Biochemist: A lone phenylalanine sits among the aliphatic side chains of this site, on a substrate-binding domain-containing protein from Actinomycetes. We have a 65-residue minibinder against it.

The target: MSGERAMRRLLERRPDVDAVLAASDQMAVGALGALRRAGRRVPDDVAVVGFDDAPVARQVRPRLTTVRQPAEDLGARLARELRACTGGRPNTERGVVLRTKLIIRESG

The starting binder: DDDVEYDPFIVGLPLRRFSRRGRLEIYREAAQILRRALRRPPRSPEESARVLEEIRRVKARARRQ

The predicted pose of the binder on its target:
């Protein structure tokens, strides 16, 4: 489902929202399109936040506030796979969410 | 729930009563909750309600100023 269609549905059910969080930057870009068509200004009327900090977050206007997962998330995934093979417990429990970072731009 | 509208890909929040600092804190934490839900989609209404409750707890912790 596109972010534009999802955002359109959200506006129908909750026209009073003033912040939107999308599960990916691609969904957030779709939301920007739907908000523009509905006459809502970002961020003045509705803030928009994505996820990934993909290149598109810097390419759209307004530029997208989003969340970056660090390379250490890949290491945590590898540790989980090793744990499944050995049954051991990794020391990365808190590291799974370490250094996720909100990248503040103009959309939020 | 009046405070949170949930779709597996998009969450709408009424945050106009929160300070800028509170809103940024909510963005960071709620975005992670939503991303986990995308990776492991809830399979029942009960699991969906749990996701919404997690987001509500984030809002409650952010405290209005």
């Amino acid at each position: 489902m596109s972010g534009e269609r999802a955002m359109r549905r959200l506006l129908e059910r909750r026209p009073d929202v003033d912040a939107v969080l999308a599960a990916s930057d691609q969904m957030a870009v779709g939301a920007l399109g739907a908000l523009r068509r509905a006459g809502r200004r970002v961020p003045d009327d509705v803030a928009v936040v994505g996820f990934d900090d993909a290149p598109v977050a810097r390419q759209v206007r307004p530029r997208l506030t989003t969340v970056r997962q660090p390379a250490e998330d890949l290491g945590a995934r590898l540790a989980r796979e090793l744990r499944a093979c050995t049954g051991g417990r990794p020391n990365t429990e808190r590291g799974v969410v370490l250094r996720t970072k909100l990248i503040i731009r103009e959309s939020g | 729930d009046d405070d949170v509208e949930y779709d597996p890909f998009i969450v709408g929040l009424p945050l106009r009563r929160f300070s800028r600092r509170g809103r940024l804190e909510i963005y960071r934490e709620a975005a992670q909750i939503l991303r986990r839900a995308l990776r492991r989609p809830p399979r029942s209404p009960e699991e969906s309600a749990r996701v919404l409750e997690e987001i509500r707890r984030v809002k409650a912790r952010a405290r209005r100023q």

Structural biologist: That phenylalanine is the target's F51. The binder's second strand pairs with the target around L21, and its first helix lies across F51 and L102. Every structure and binding effect here is a computed estimate, presumably sensible but unmeasured.

Biochemist: Take R28→L + Q32→L in that helix. R28 grazes the target's T100 and L102, while Q32 packs and hydrogen-bonds with T100.

Structural biologist: Predicted affinity is higher, so this becomes the template, the design we build on. L28 packs against the target's V67 and L102, and L32 against F51. This greasy patch probably suits leucines better than polar side chains, though neither change is tested alone.

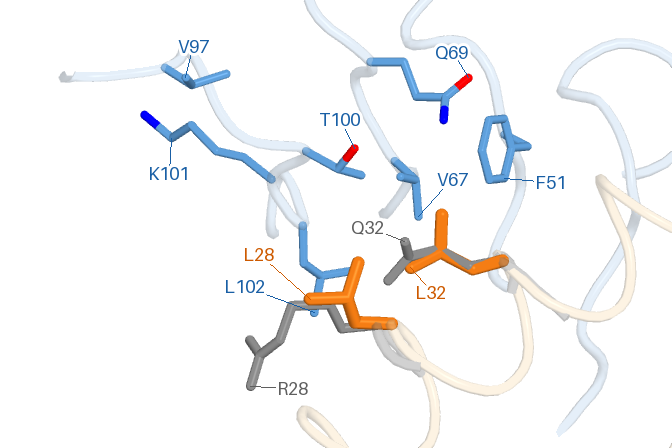
R28→L + Q32→L near the target's F51, V67, T100 and L102, with old side chains gray, new ones orange and target residues blue. The close-ups each come from a single predicted structure, whose polar contacts are dashed; only those that persist from model to model count as bonds in the text.

Biochemist: What about R35→W? This helix arginine packs on the target's F51, hydrogen-bonds to the A23 backbone and forms a salt bridge with D52.

Structural biologist: It is expected to hurt. Tryptophan keeps F51 and adds packing and a hydrogen bond with Q69, but that apparently cannot repay the lost A23 bond and charge pair.

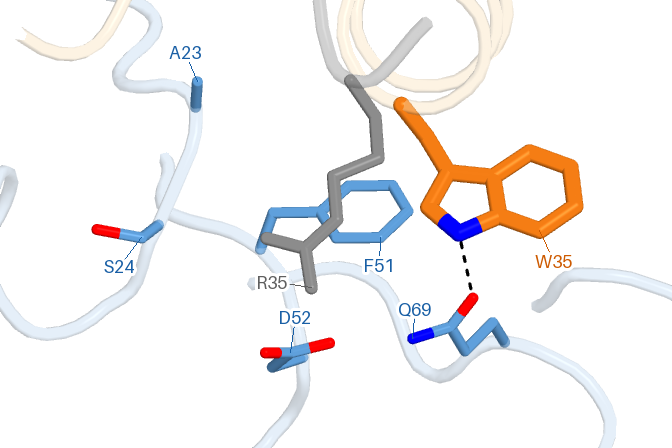
R35→W beside the target's A23, F51, D52 and Q69.

Biochemist: And V11→T, in the second strand, where valine pairs backbones with the target's L21?

Structural biologist: That is predicted to boost binding, and the template takes it. Threonine, also branched and comfortable in strands, keeps the pairing. Elsewhere, the binder's E5 and R16 gain salt bridges to the target's R14 and D16, and F9 reaches its M1, while the binder's L13 and L38 lose contacts with D18 and A23. The benefit may be indirect.

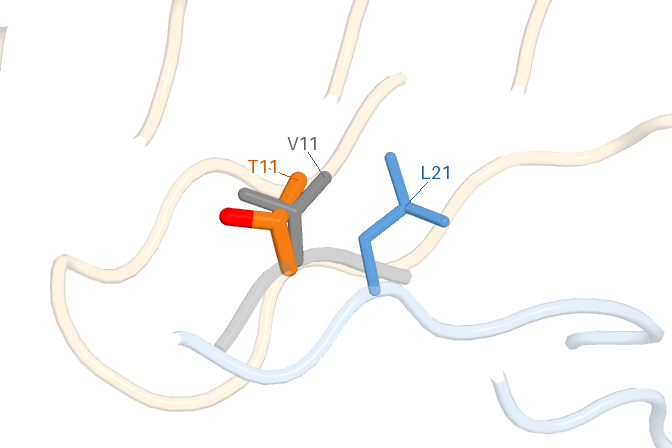
V11→T beside the target's L21.

Biochemist: Consider E5→Y + L34→P. In the first strand, E5 packs on the target's L10 and pairs with its R13 and R14. The helix residue L34 rests on its L21.

Structural biologist: Binding is far less likely, by the model, which finds no reliable placement. Tyrosine removes the negative charge and proline tends to break helices, so either could be responsible.

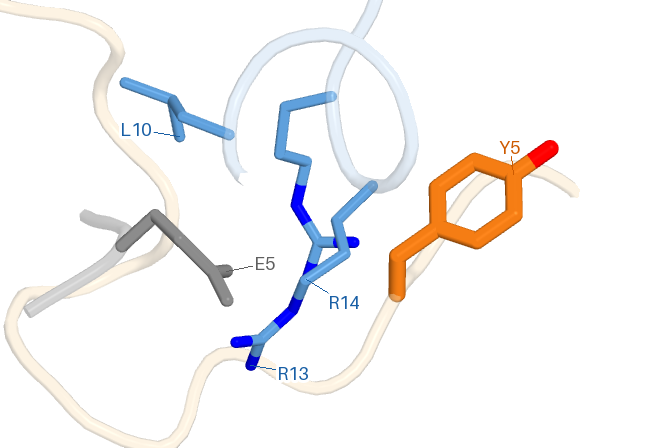
E5→Y, laid onto the earlier design's pose, by the target's L10, R13 and R14.

Biochemist: How does L15→M + Y27→M fare? The loop residue L15 touches the target's D18 and A19, and Y27, in the helix, covers its V49, L102 and G108.

Structural biologist: Predicted affinity is much lower. M15 keeps the same contacts, but M27 turns toward the target's A19, V20 and L21, retaining V49 and leaving L102 and G108. Losing the broad aromatic ring may be the cost, despite some new contacts nearby.

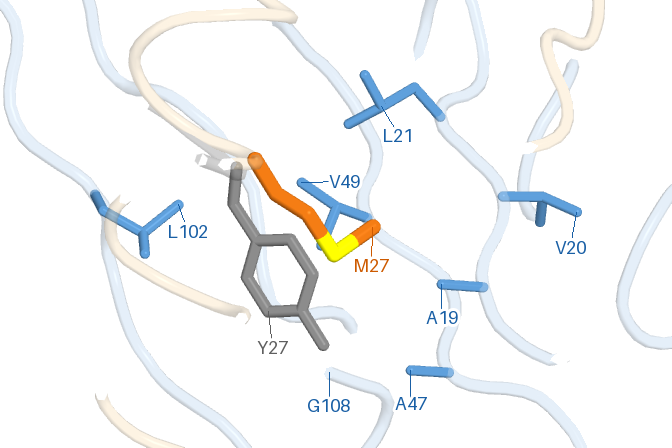
Y27→M among the target's A19, L21, V49, L102 and G108.

Biochemist: Then E5→A + F9→Y? E5 has those salt bridges, and F9, in a loop, packs on the target's M1 and M27 and pairs backbones with A23.

Structural biologist: It is far inferior by the score, with no trustworthy pose. Removing the glutamate is again a suspect, but the added hydroxyl could also matter.

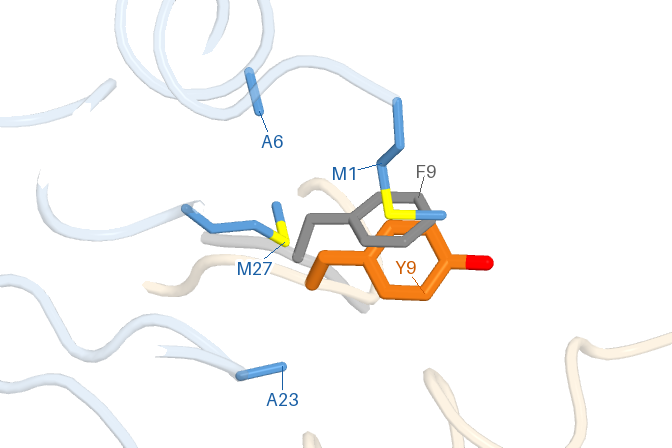
F9→Y near the target's M1, A23 and M27.

Biochemist: Suppose I10→F + R35→N. In the second strand, I10 nestles among the target's A6, M7, V20, A22 and M27, and R35 holds A23, F51 and D52.

Structural biologist: The pair is predicted to diminish binding greatly. F10 additionally reaches the target's G3 and A31, and N35 keeps A23 and F51 but loses D52. The binder's R16 also loses its salt bridge. The missing charge pairs, or crowding by the ring, could outweigh the wider contact.

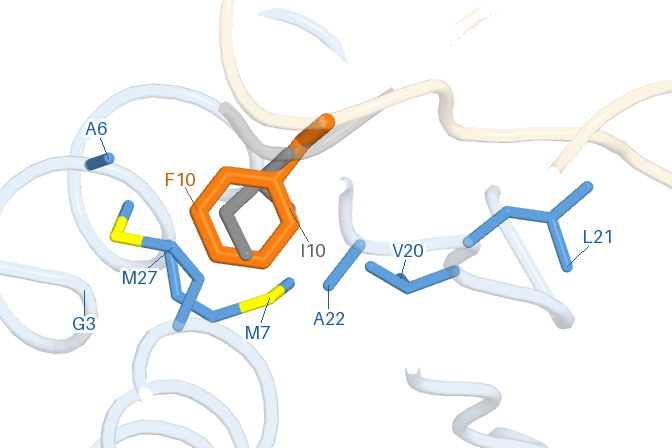
I10→F among the target's G3, A6, M7, V20, A22 and M27.

Biochemist: What of D2→S, at a loop residue with no lasting target contact?

Structural biologist: Predicted affinity is about the same, so the template stays. S2 makes a backbone hydrogen bond to the target's R14, apparently of little value.

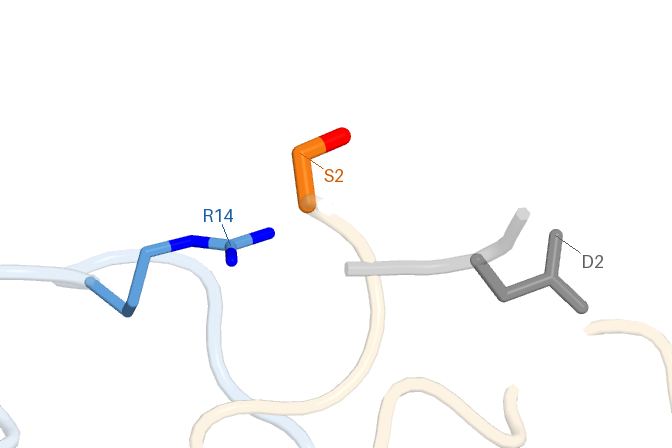
D2→S by the target's R14, with the old binder laid onto the new pose.

Biochemist: Now L13→G + A31→I. The strand residue L13 pairs with the target's A19 and packs on L21. The binder's A31 faces F51 from the helix.

Structural biologist: This is expected to hurt badly, and the model cannot place the binder with confidence. Glycine may loosen the strand and uncover L21, or isoleucine may be too bulky against F51.

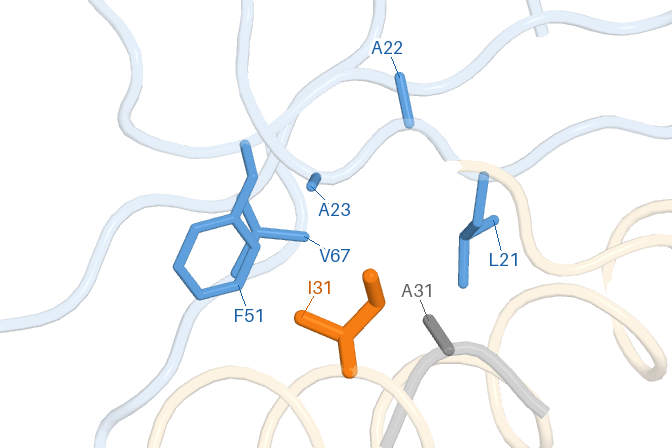
A31→I near the target's L21, A23 and F51.

Biochemist: And F9→H + P14→R? F9 touches the target's M1, M27 and A23, while P14, in the second strand, only brushes its D18.

Structural biologist: Binding is more likely, by the model, and both enter the template. H9 keeps A23 and M27. The binder's new R14 forms a salt bridge with the target's D16, replacing the one from R16, although it lies near the target's own R14. The binder's L13 regains its backbone bond to D18, and I10 trades M27 for G3. Removing proline may improve strand pairing, but the credit cannot be divided.

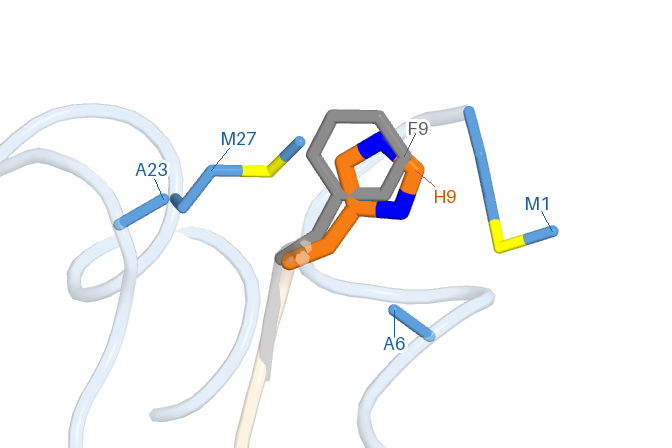
F9→H near the target's M1, A23 and M27.

Biochemist: Take I10→V + L34→N. I10 now sits against the target's G3, A6, M7, V20 and A22, and L34 against L21.

Structural biologist: Predicted affinity is far lower, and no dependable pose emerges. Both changes remove hydrophobic surface, which plausibly weakens the packing.

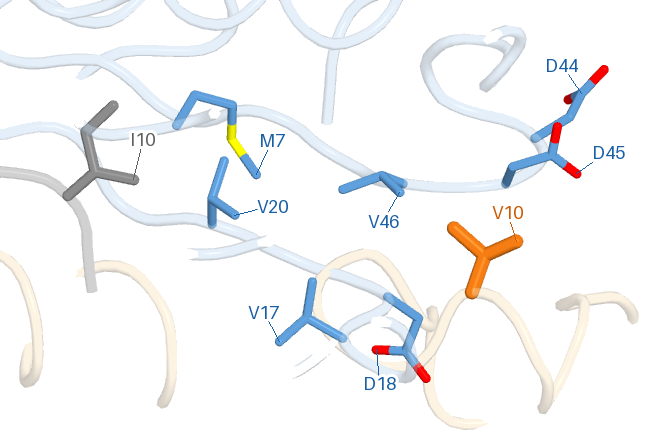
I10→V, laid onto the earlier design's pose, with the target's M7, V17, D18 and V20.

Biochemist: What about F18→L + L24→R? The loop residue F18 has no stable target contact, and L24, in the helix, packs on the target's L102 and I104.

Structural biologist: That design is inferior by the score. L18 stays clear of the target and R24 keeps both contacts, but the binder's R20 loses a hydrogen bond to the target's G108 backbone. These contacts don't settle the cause.

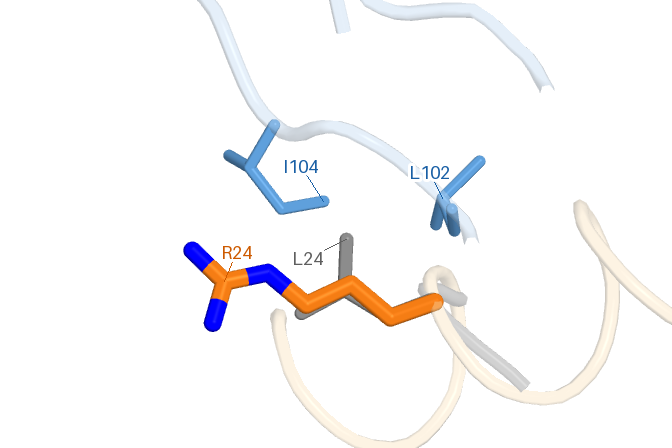
L24→R against the target's L102 and I104.

Biochemist: And D2→S on this template, where D2 still has no regular partner?

Structural biologist: Again it is expected to make little difference. Serine only skims the target's R14, so this position seems peripheral.

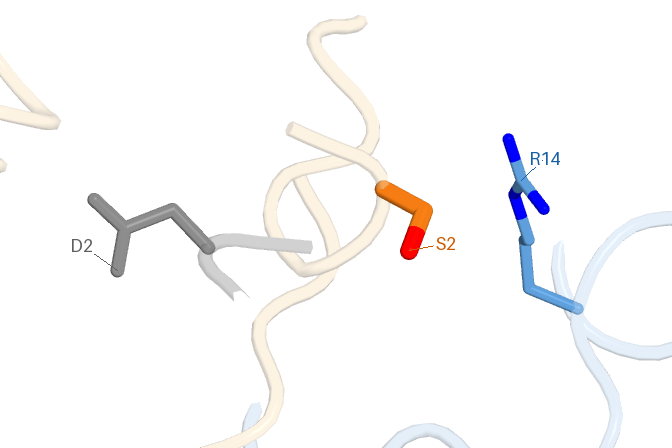
D2→S near the target's R14, with the old binder laid onto the new pose.

Biochemist: How about I10→V + V51→T? I10 fills its pocket by the target's A6 and M7, while V51, in the second helix, makes no consistent contact.

Structural biologist: They are predicted to diminish binding sharply. V10 keeps the target's A6, M7 and V20 but loses G3 and A22, and T51 stays off the interface. Valine probably underfills the pocket.

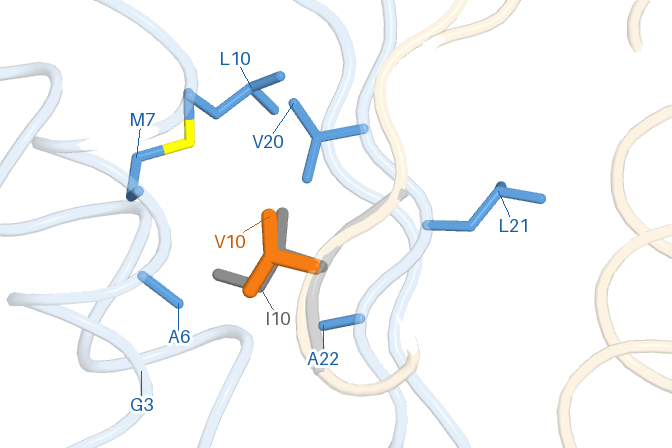
I10→V among the target's G3, A6, M7, V20 and A22.

Biochemist: Consider L24→R + A31→S, where the old residues touch the target's L102 and I104, and F51, respectively.

Structural biologist: Predicted affinity is essentially unchanged, and neither is kept. Those contacts persist, though the binder's R20 again loses G108. Serine seems small enough, and arginine's aliphatic stem may stand in for leucine. That points to F18→L in the earlier loss, perhaps through the binder's fold, unless serine compensates here.

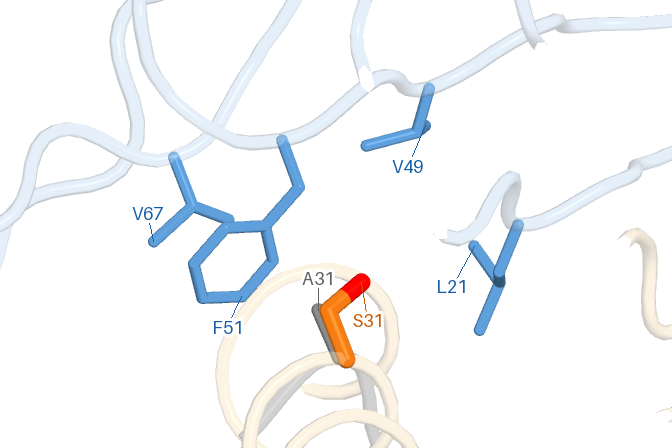
A31→S near the target's L21, V49 and F51.

Biochemist: What does R16→K do? This loop arginine hydrogen-bonds through backbone to the target's D18.

Structural biologist: It is level with the template by the score, and is not adopted. Lysine preserves both bond and charge, which probably explains the indifference.

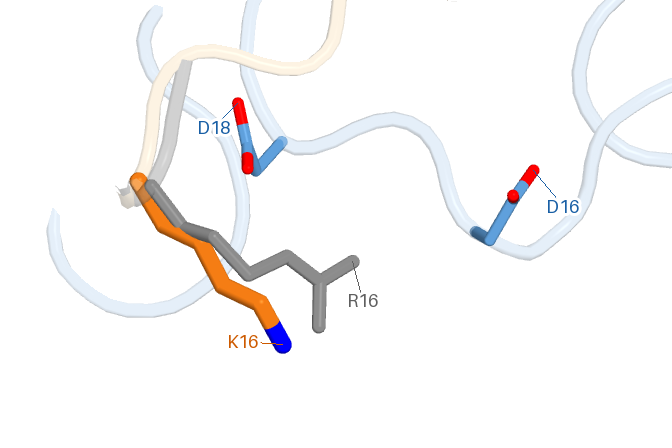
R16→K beside the target's D16 and D18.

Biochemist: And L34→N + V51→T, with L34 on the target's L21 and V51 off the interface?

Structural biologist: Binding is less likely, by the model. N34 makes only glancing contact with the target's L21, A22 and A23, and T51 nothing steady, so lost hydrophobic packing is a plausible cause. Either change paired with I10→V fares worse still, suggesting that valine is the greater liability.

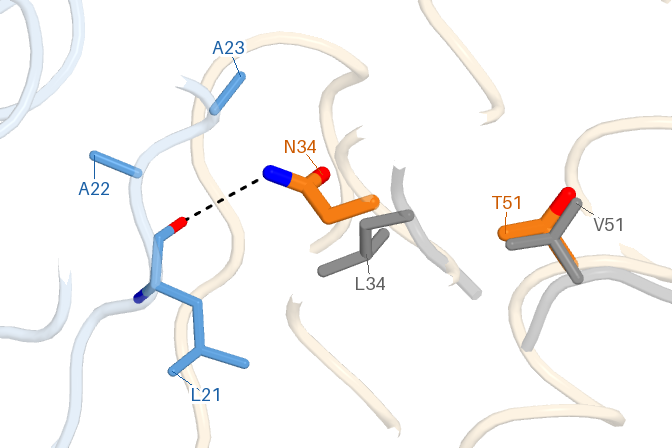
L34→N + V51→T, with the target's L21, A22 and A23.

Biochemist: Which design is best overall, and what does this target want?

Structural biologist: The template carrying F9→H + V11→T + P14→R + R28→L + Q32→L. Its predicted affinity is far higher than the start's, and its interface is confidently modelled.

Its sequence: DDDVEYDPHITGLRLRRFSRRGRLEIYLEAALILRRALRRPPRSPEESARVLEEIRRVKARARRQ

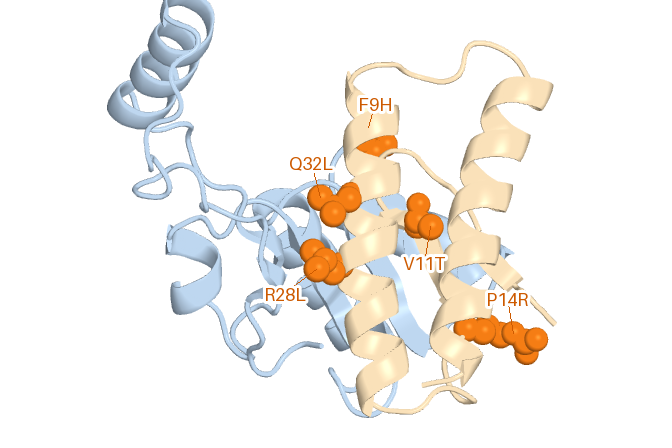
The whole final complex, target pale blue and binder pale orange, with side chains that differ from the start as orange spheres.

Structural biologist: The predictions favor a binder strand and flanking loops that pair backbones with the target from D18 to A23, with threonine at 11, leucine at 13 and isoleucine at 10 filling the pocket. Histidine at 9 and arginine at 14 are favored together. In the helix, they favor aromatic Y27, leucines at 28, 32 and 34, and a small residue at 31, covering the target's L21, V49, F51, V67 and L102. Charges should complement the target: the binder's E5 for its R13 and R14, and the binder's R35 for its D52.

Positions 2, 16 and 24 appear tolerant of the changes tried. Though the evidence comes mostly from paired changes, the predictions argue against resizing I10, removing the charge at 5 or 35, adding bulk at 31, and putting glycine in the pairing strand or proline in the helix.